Q: The target is a DUF5666 domain-containing protein from Sphingomonadaceae, with this sequence: MKFKTLSIALALIATPALAHGDDKPRHGGQVVEVGETVFELVRAPAGVSLYVMEDGDEVPAAGMMGKLFVTTGAQRSEIVLTPAAKNQFVAKGAKIAVGSKVGVLLIDRKTQARQTATFAVK

The starting binder is a nanobody, numbered sequentially along its chain: QVQLQESGGGLVQPGGSLRLSCAASGRLFNVINRSWFRQAPGKEREFVATALTGEDITFYADSVQGRFTVSRDNAKNTVYLQMNSLKPEDTAVYYCAIAKVDSSGKYYLYWGQGTQVTVSS

Predicted starting complex, target first:
């Protein structure tokens, strides 16, 4: 086998970097950067939004599928993300408490490529 | 390099059920997703469902959510699509696909030959 250990060979849900936010949010949320991809999680009374940028460009949400995996204390839940305009995903009515751990999983509908990130909600 | 064989298609009445199977063989290392797509006449191939390798995580197209279930039998390298509450709009050729990633991080899709599903009175 010619597979080498020097690259990301598996697109499993990897352990993404946690946000340490000196990056200014574009939408008033928390920011996590994983490689060249920047994720912004926005929690609002009407629901939750996720915005995705890659190398300074908006990543179109319409071509992607997404879920959030939320752990709050001992409770685990999944939140389905719906593509909205431009680079925004929404989960209307969703609530995520401070102190939750949130795993992000996005999959390109066409290529099946994965993107992952983790937030510690503050 | 990878061979995929779909089976289980056929003619069914609206409201009926079918179960599709996709057996995989060949070079199955670095498989990350096992997926179903479909293509109706005159339309582009569209995503239906995916299951992540080694995890209990699935995704579904909005049009099939709650009616279709993807599952797998790892010992047989087989993925299934259980299709319930079938509608005429579900009529299509159904393809299974396997996504692999190479050492440079590039994604590749491998396709089966397809199996016809027809939902008609």
């Amino acid at each position: 086998m010619k597979f080498k250990t020097l690259s990301i060979a598996l697109a499993l849900i990897a352990t993404p970097a946690l946000a340490h936010g000196d990056d200014k949010p574009r939408h008033g949320g928390q920011v996590v950067e994983v490689g060249e991809t920047v994720f912004e999680l926005v929690r609002a009374p009407a629901g939750v939004s996720l915005y995705v940028m890659e190398d300074g460009d908006e990543v179109p949400a319409a071509g992607m599928m997404g879920k959030l995996f939320v752990t709050t204390g001992a409770q685990r839940s999944e939140i389905v993300l719906t593509p909205a305009a431009k680079n925004q995903f929404v989960a209307k009515g969703a609530k995520i408490a401070v102190g939750s751990k949130v795993g992000v999983l996005l999959i390109d509908r066409k290529t099946q490529a994965r993107q992952t990130a983790t937030f510690a909600v503050k | 390099q990878v061979q995929l064989q779909e089976s289980g298609g056929g003619l069914v009445q609206p409201g009926g059920s079918l179960r599709l199977s996709c057996a995989a063989s060949g070079r199955l290392f670095n498989v990350i997703n096992r997926s179903w797509f479909r293509q109706a006449p005159g339309k582009e191939r569209e995503f239906v469902a995916t299951a992540l390798t080694g995890e209990d995580i699935t995704f579904y197209a909005d049009s099939v959510q709650g009616r279709f279930t993807v599952s797998r039998d790892n010992a047989k390298n087989t993925v299934y699509l259980q299709m319930n509450s079938l509608k005429p709009e579900d009529t299509a050729v159904y393809y299974c696909a396997i996504a692999k990633v190479d050492s440079s991080g590039k994604y590749y899709l491998y396709w089966g030959q397809g199996t016809q599903v027809t939902v008609s009175s």

A: All the structures and outcomes here are computed predictions, assessed at the binding interface, and none is a measurement.

Q: What happens with A99G, Y107Q and Y108V, all in the nanobody's CDR3?

A: Predicted affinity rises, and this design becomes the baseline. Gln107 keeps both of Tyr107's interactions, lying against the target's Ala113 and hydrogen bonding to the backbone of Arg114, so the ring appears dispensable. Gly99 gives up alanine's faint contact with the target's Gln112, and position 108 has no lasting contact before or after. The pose shifts, and the binder's framework Phe37 now meets the target's Lys110. That may help, but no single swap can be credited.

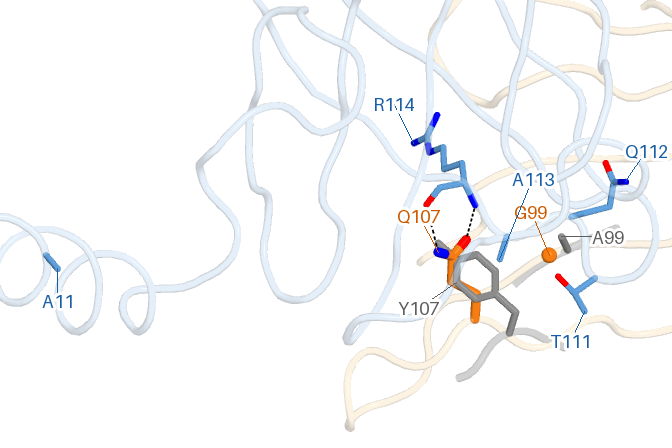
Y107Q and A99G near the target's Thr111, Gln112, Ala113 and Arg114, with old side chains gray, new ones orange and target residues blue. Dashes in these pictures mark polar contacts in a single prediction; some don't hold up in repeat predictions, and the text doesn't count them.

Q: How about E55I in CDR2, with G99L and V101L in CDR3?

A: The design scores far below the baseline and has no reliable predicted placement on the target. In the baseline, Glu55 only grazes the target's Arg114, while Gly99 and Val101 make no stable contact. All three swaps add hydrophobic surface, but those sparse contacts do not explain the drop.

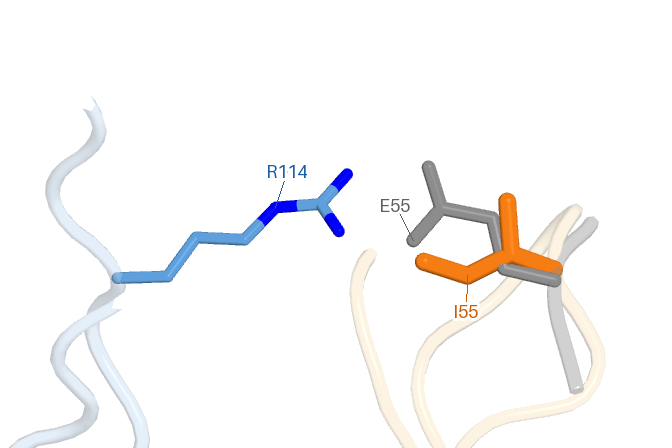
E55I beside the target's Arg114, overlaid on the baseline pose.

Q: What do N33I and S35E in CDR1 do alongside L52R in CDR2?

A: They are strongly disfavored by the calculation, which cannot place the binder with confidence. The binder's Asn33 and Ser35 both hydrogen bond to the target's Gln112, Asn33 through that residue's backbone, and Leu52 rests against the target's Leu105 and Arg114. Isoleucine has no side-chain group for hydrogen bonding, glutamate may be too long for serine's place, and arginine would bring positive charge near Arg114. Any of these could contribute.

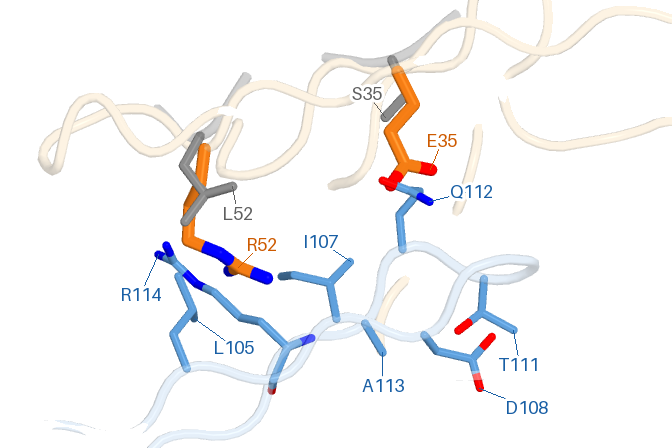
L52R and S35E overlaid on the baseline pose, near the target's Leu105, Ile107, Gln112 and Arg114.

Q: And E55I by itself?

A: It is predicted to be highly deleterious, again without a dependable pose. This swap is therefore enough to upset the current baseline, though all it visibly removes is Glu55's marginal contact with the target's Arg114. The contacts offer no convincing cause.

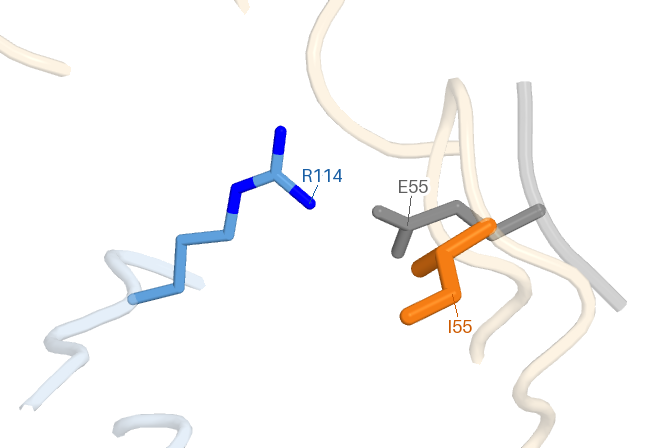
The single swap E55I, superimposed on the baseline pose next to the target's Arg114.

Q: What if the same position takes arginine, E55R?

A: The modelled interface improves, and Arg55 is carried forward. It makes no persistent target contact, and the binder even loses Ser35's hydrogen bond to the target's Gln112 and Leu52's contact with Arg114. The gain belongs to this swap, but the contacts do not account for it. Evidently position 55 does not need a negative charge.

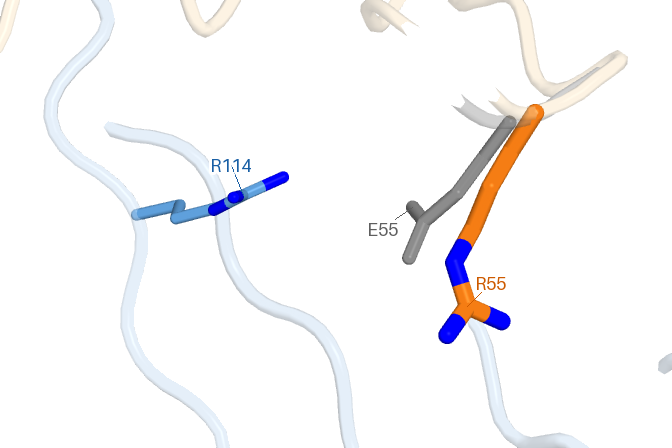
E55R and the target's Arg114.

Q: How does the design with T50L and I57W in CDR2 and Q107W in CDR3 fare?

A: Predicted affinity falls steeply, and the binder's position becomes uncertain. Leucine cannot supply the hydrogen bond that Thr50 makes to the target's Gln112. The tryptophans put large rings where Ile57 meets the target's Phe69 and Leu105, and where Gln107 meets its Ala113 and Arg114. A lost bond and crowding are both plausible, and this design cannot separate them.

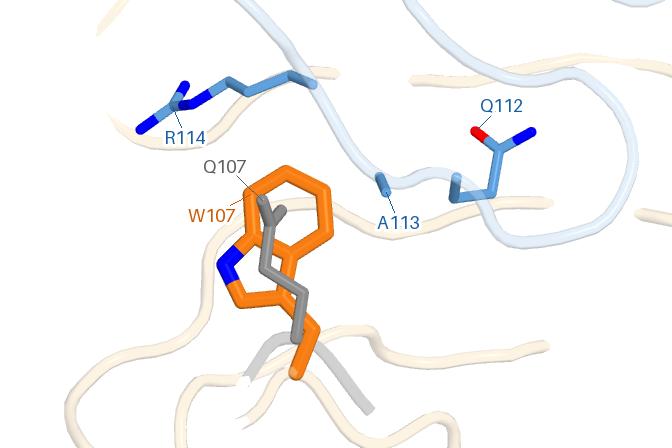
Q107W laid over the baseline pose, with the target's Gln112, Ala113 and Arg114.

Q: What about I32L and N33Q in CDR1, plus I57V?

A: The combination is predicted to be neutral, so the baseline stays. Where Ile32 leans on the target's Arg114, Leu32 hydrogen bonds to it through the binder's backbone. The longer Gln33 keeps the bond to the backbone of the target's Gln112, adds packing there and also bonds to Arg114, while Ser35 regains its bond to Gln112. However, the shorter Val57 touches only the target's Phe69, and both it and Leu52 lose contact with Leu105. The polar gains and hydrophobic losses may cancel.

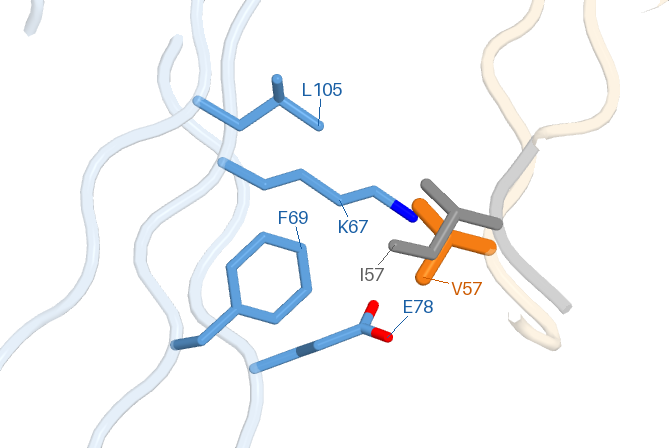
I57V among the target's Lys67, Phe69, Glu78 and Leu105.

Q: What does I32L do alone?

A: It scores far below the baseline, with no trustworthy pose. Ile32 sits against the target's Arg114, and leucine is the same size, differing only in where it branches. The contacts do not explain so large an effect. Since the previous design tolerates Leu32, its effect seems to depend on the accompanying swaps.

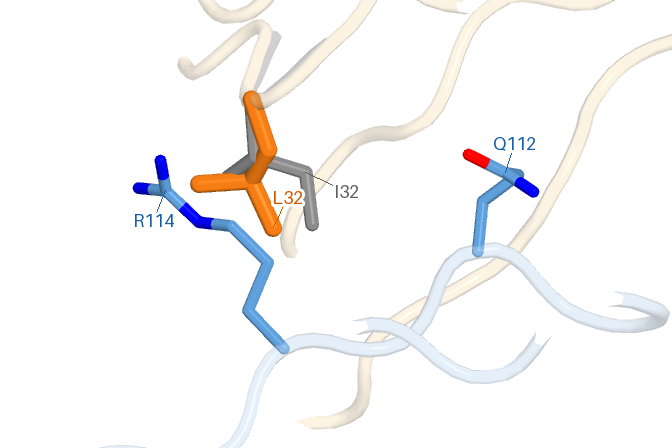
I32L near the target's Gln112 and Arg114.

Q: Suppose N33Y and S35D are combined with L52V and F59A in CDR2?

A: The modelled interface deteriorates sharply, and no docking arrangement is convincing. The binder's Phe59 spans the target's Met65, Gly66, Lys67, Leu105 and Ile107, a largely nonpolar patch that alanine is too small to cover. Valine shortens Leu52, which also contacts the target's Leu105. Meanwhile, a bulky ring and a negative charge replace Asn33 and Ser35 beside the target's Gln112. Lost hydrophobic packing is a likely contributor, though it is not isolated.

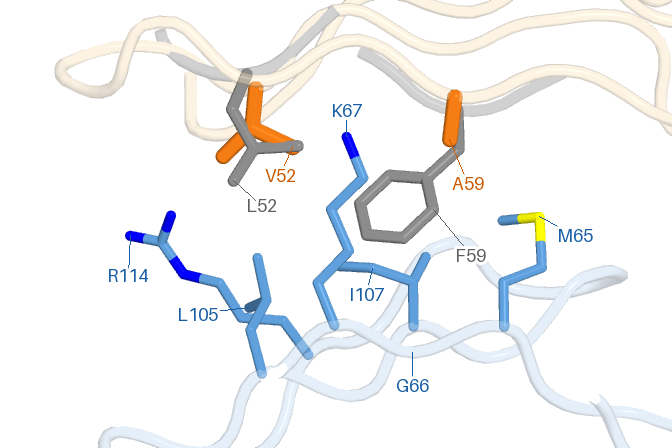
F59A and L52V overlaid on the baseline pose, with the target's Met65, Gly66, Lys67, Leu105, Ile107 and Arg114.

Q: What comes of G99A, Q107Y and V108K?

A: The calculation disfavors them by a wide margin. Ala99 and Tyr107 restore starting residues. Ala99 just brushes the target's Gln112, and Tyr107 still meets Ala113 but here lacks Gln107's hydrogen bond to the Arg114 backbone. Lys108, like valine, makes no lasting contact. The binder's Ser35 recovers its bond to Gln112, but Ile32 loses the target's Arg114 and Phe37 loses its Lys110. A looser hold on this stretch may explain the fall.

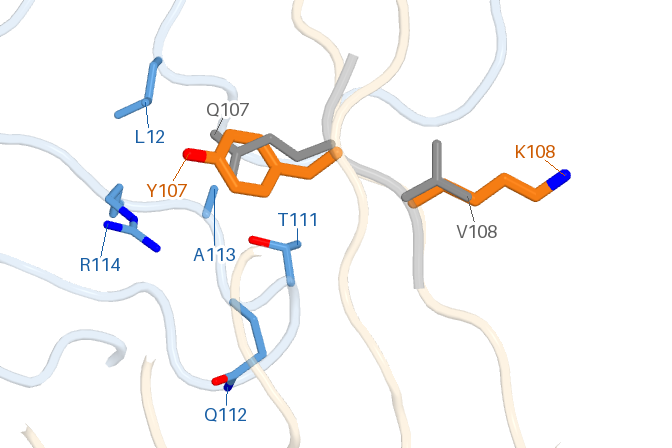
Q107Y and V108K near the target's Thr111, Gln112, Ala113 and Arg114, with the old binder laid onto the new pose.

Q: How do F29E and I32L in CDR1, I57S in CDR2 and K106R in CDR3 perform together?

A: They are predicted to be beneficial, and all four join the baseline. Ser57 gives up isoleucine's contact with the target's Leu105 but stays against Phe69, and it hydrogen bonds to Lys67 and Glu78. A hydroxyl can both accept and donate, which suits that oppositely charged pair. Leu32 keeps the packing against the target's Arg114 and adds a backbone hydrogen bond to it, and the binder's Arg55 now reaches the target's Phe69. Positions 29 and 106 have no stable contact in either form. The new bonds are a plausible source of the gain, but credit remains with the group.

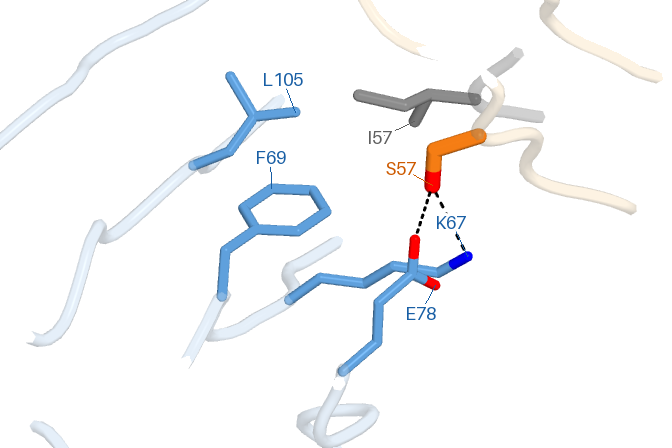
I57S with the target's Lys67, Phe69, Glu78 and Leu105.

Q: What is the effect of G54D, in CDR2?

A: Predicted affinity falls a long way, and the calculation finds no secure pose. Gly54 has no lasting target contact, so no direct interaction is removed. Aspartate adds charge and restricts backbone flexibility, which might not suit the loop in this sequence, but the contacts leave the cause open.

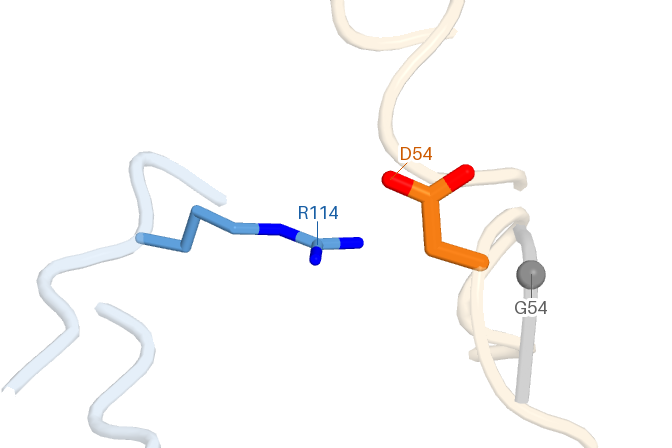
G54D superimposed on the baseline pose, beside the target's Arg114.

Q: And R34M in CDR1, with G99L and S104L in CDR3?

A: This design scores far below the baseline. None of the three positions holds a steady contact before or after, so the added hydrophobic side chains find no partner on the target. The pose shifts, and the binder's Gln107 loses its contact with the target's Ala113. The effect may be indirect, through the shape of the loops.

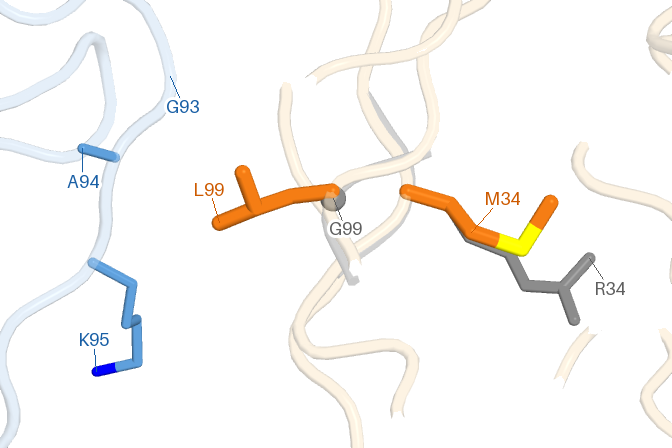
G99L and R34M with the target's Gly93, Ala94 and Lys95, the old binder laid onto the new pose.

Q: What happens when G54D, R55I and G99L are made together?

A: The modelled interface improves, making this the new baseline. Asp54 forms a salt bridge with the target's Arg114, and Ile55 keeps arginine's contact with Phe69, a natural partner for a nonpolar side chain. Leu99 settles against the target's Gln112 and Ala113, which glycine does not reach. The binder also gains hydrogen bonds from Asn33 to Arg114 and from Ser35 to Gln112, and Gln107 now lies against Arg114.

Each of the three new residues appears in an earlier design that scores much lower, so context matters. Perhaps removing the neighboring Arg55 frees Asp54 to pair with the target, but that is only an inference.

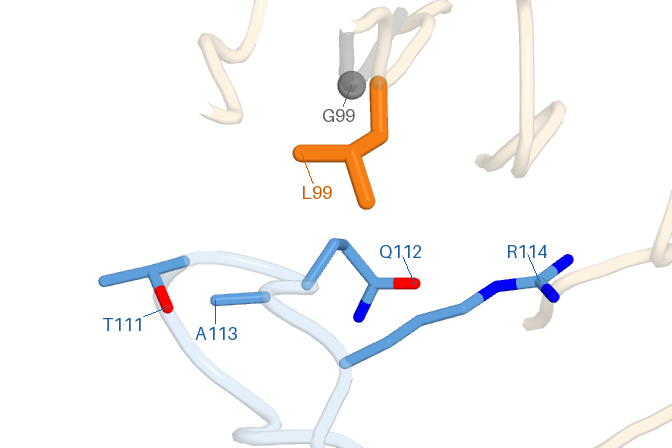
G99L beside the target's Thr111, Gln112, Ala113 and Arg114.

Q: What about L32V, S35I, T50E and S57P?

A: The set is predicted to be severely deleterious, leaving the binding pose unresolved. It removes three binder hydroxyls: those of Ser35 and Thr50, which bond to the target's Gln112, and that of Ser57, which bonds to its Lys67 and Glu78. Proline also constrains the backbone, and valine shortens Leu32 where it meets the target's Arg114. Disrupting this polar network probably matters, though the individual shares are unknown.

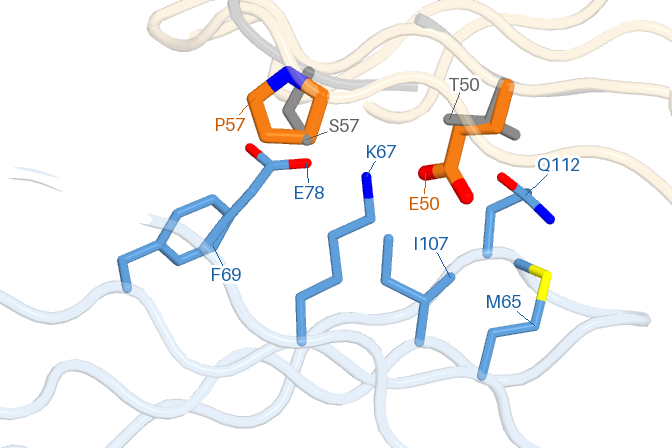
S57P and T50E overlaid on the baseline pose, near the target's Met65, Lys67, Phe69, Glu78, Ile107 and Gln112.

Q: Which design is best overall?

A: The baseline that adds G54D, R55I and G99L, which scores far above the start and has a confidently predicted interface. Relative to the start, it carries F29E, I32L, G54D, E55I, I57S, A99L, K106R, Y107Q and Y108V.

Its sequence is: QVQLQESGGGLVQPGGSLRLSCAASGRLENVLNRSWFRQAPGKEREFVATALTDIDSTFYADSVQGRFTVSRDNAKNTVYLQMNSLKPEDTAVYYCAILKVDSSGRQVLYWGQGTQVTVSS

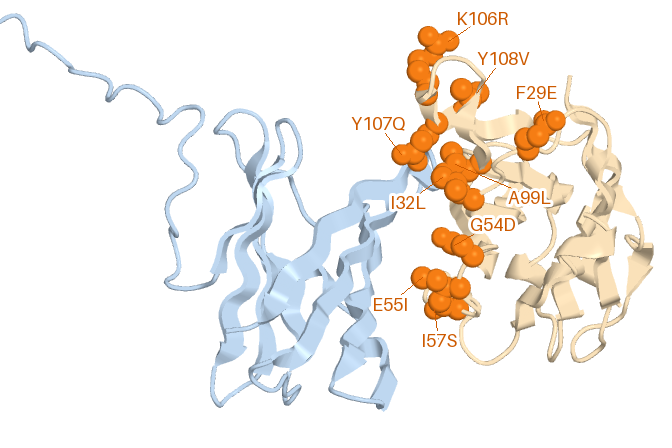
The whole final complex, with the target pale blue, the binder pale orange and side chains that differ from the start as orange spheres.

Q: What does this target want from a binder?

A: The predictions favor a polar grip on the target's Gln112 and Arg114, flanked by hydrophobic packing. Gln112 takes hydrogen bonds from the binder's Asn33 and the small hydroxyl residues Ser35 and Thr50, with Phe37, Phe47, Leu99 and Leu109 around it. Arg114 is held by acidic Asp54, polar Asn33 and Gln107, and both the backbone and side chain of Leu32.

On the neighboring strands, the favored design has aromatic Phe59 over the target's Met65, Leu105 and Ile107, nonpolar Leu52 against Leu105, and Ile55 against Phe69. The binder's Ser57 bridges the target's Lys67 and Glu78, and the backbone of Thr58 also bonds to Lys67.

The calculation disfavors combinations that put bulky or charged residues at binder positions 33, 35 and 50, shrink the side chains at 52 and 59, or place tryptophan or proline at 57, although none of these is tested alone. Leu32, Asp54, Ile55 and Leu99 are favored only in certain combinations, so they should not be expected to help one at a time.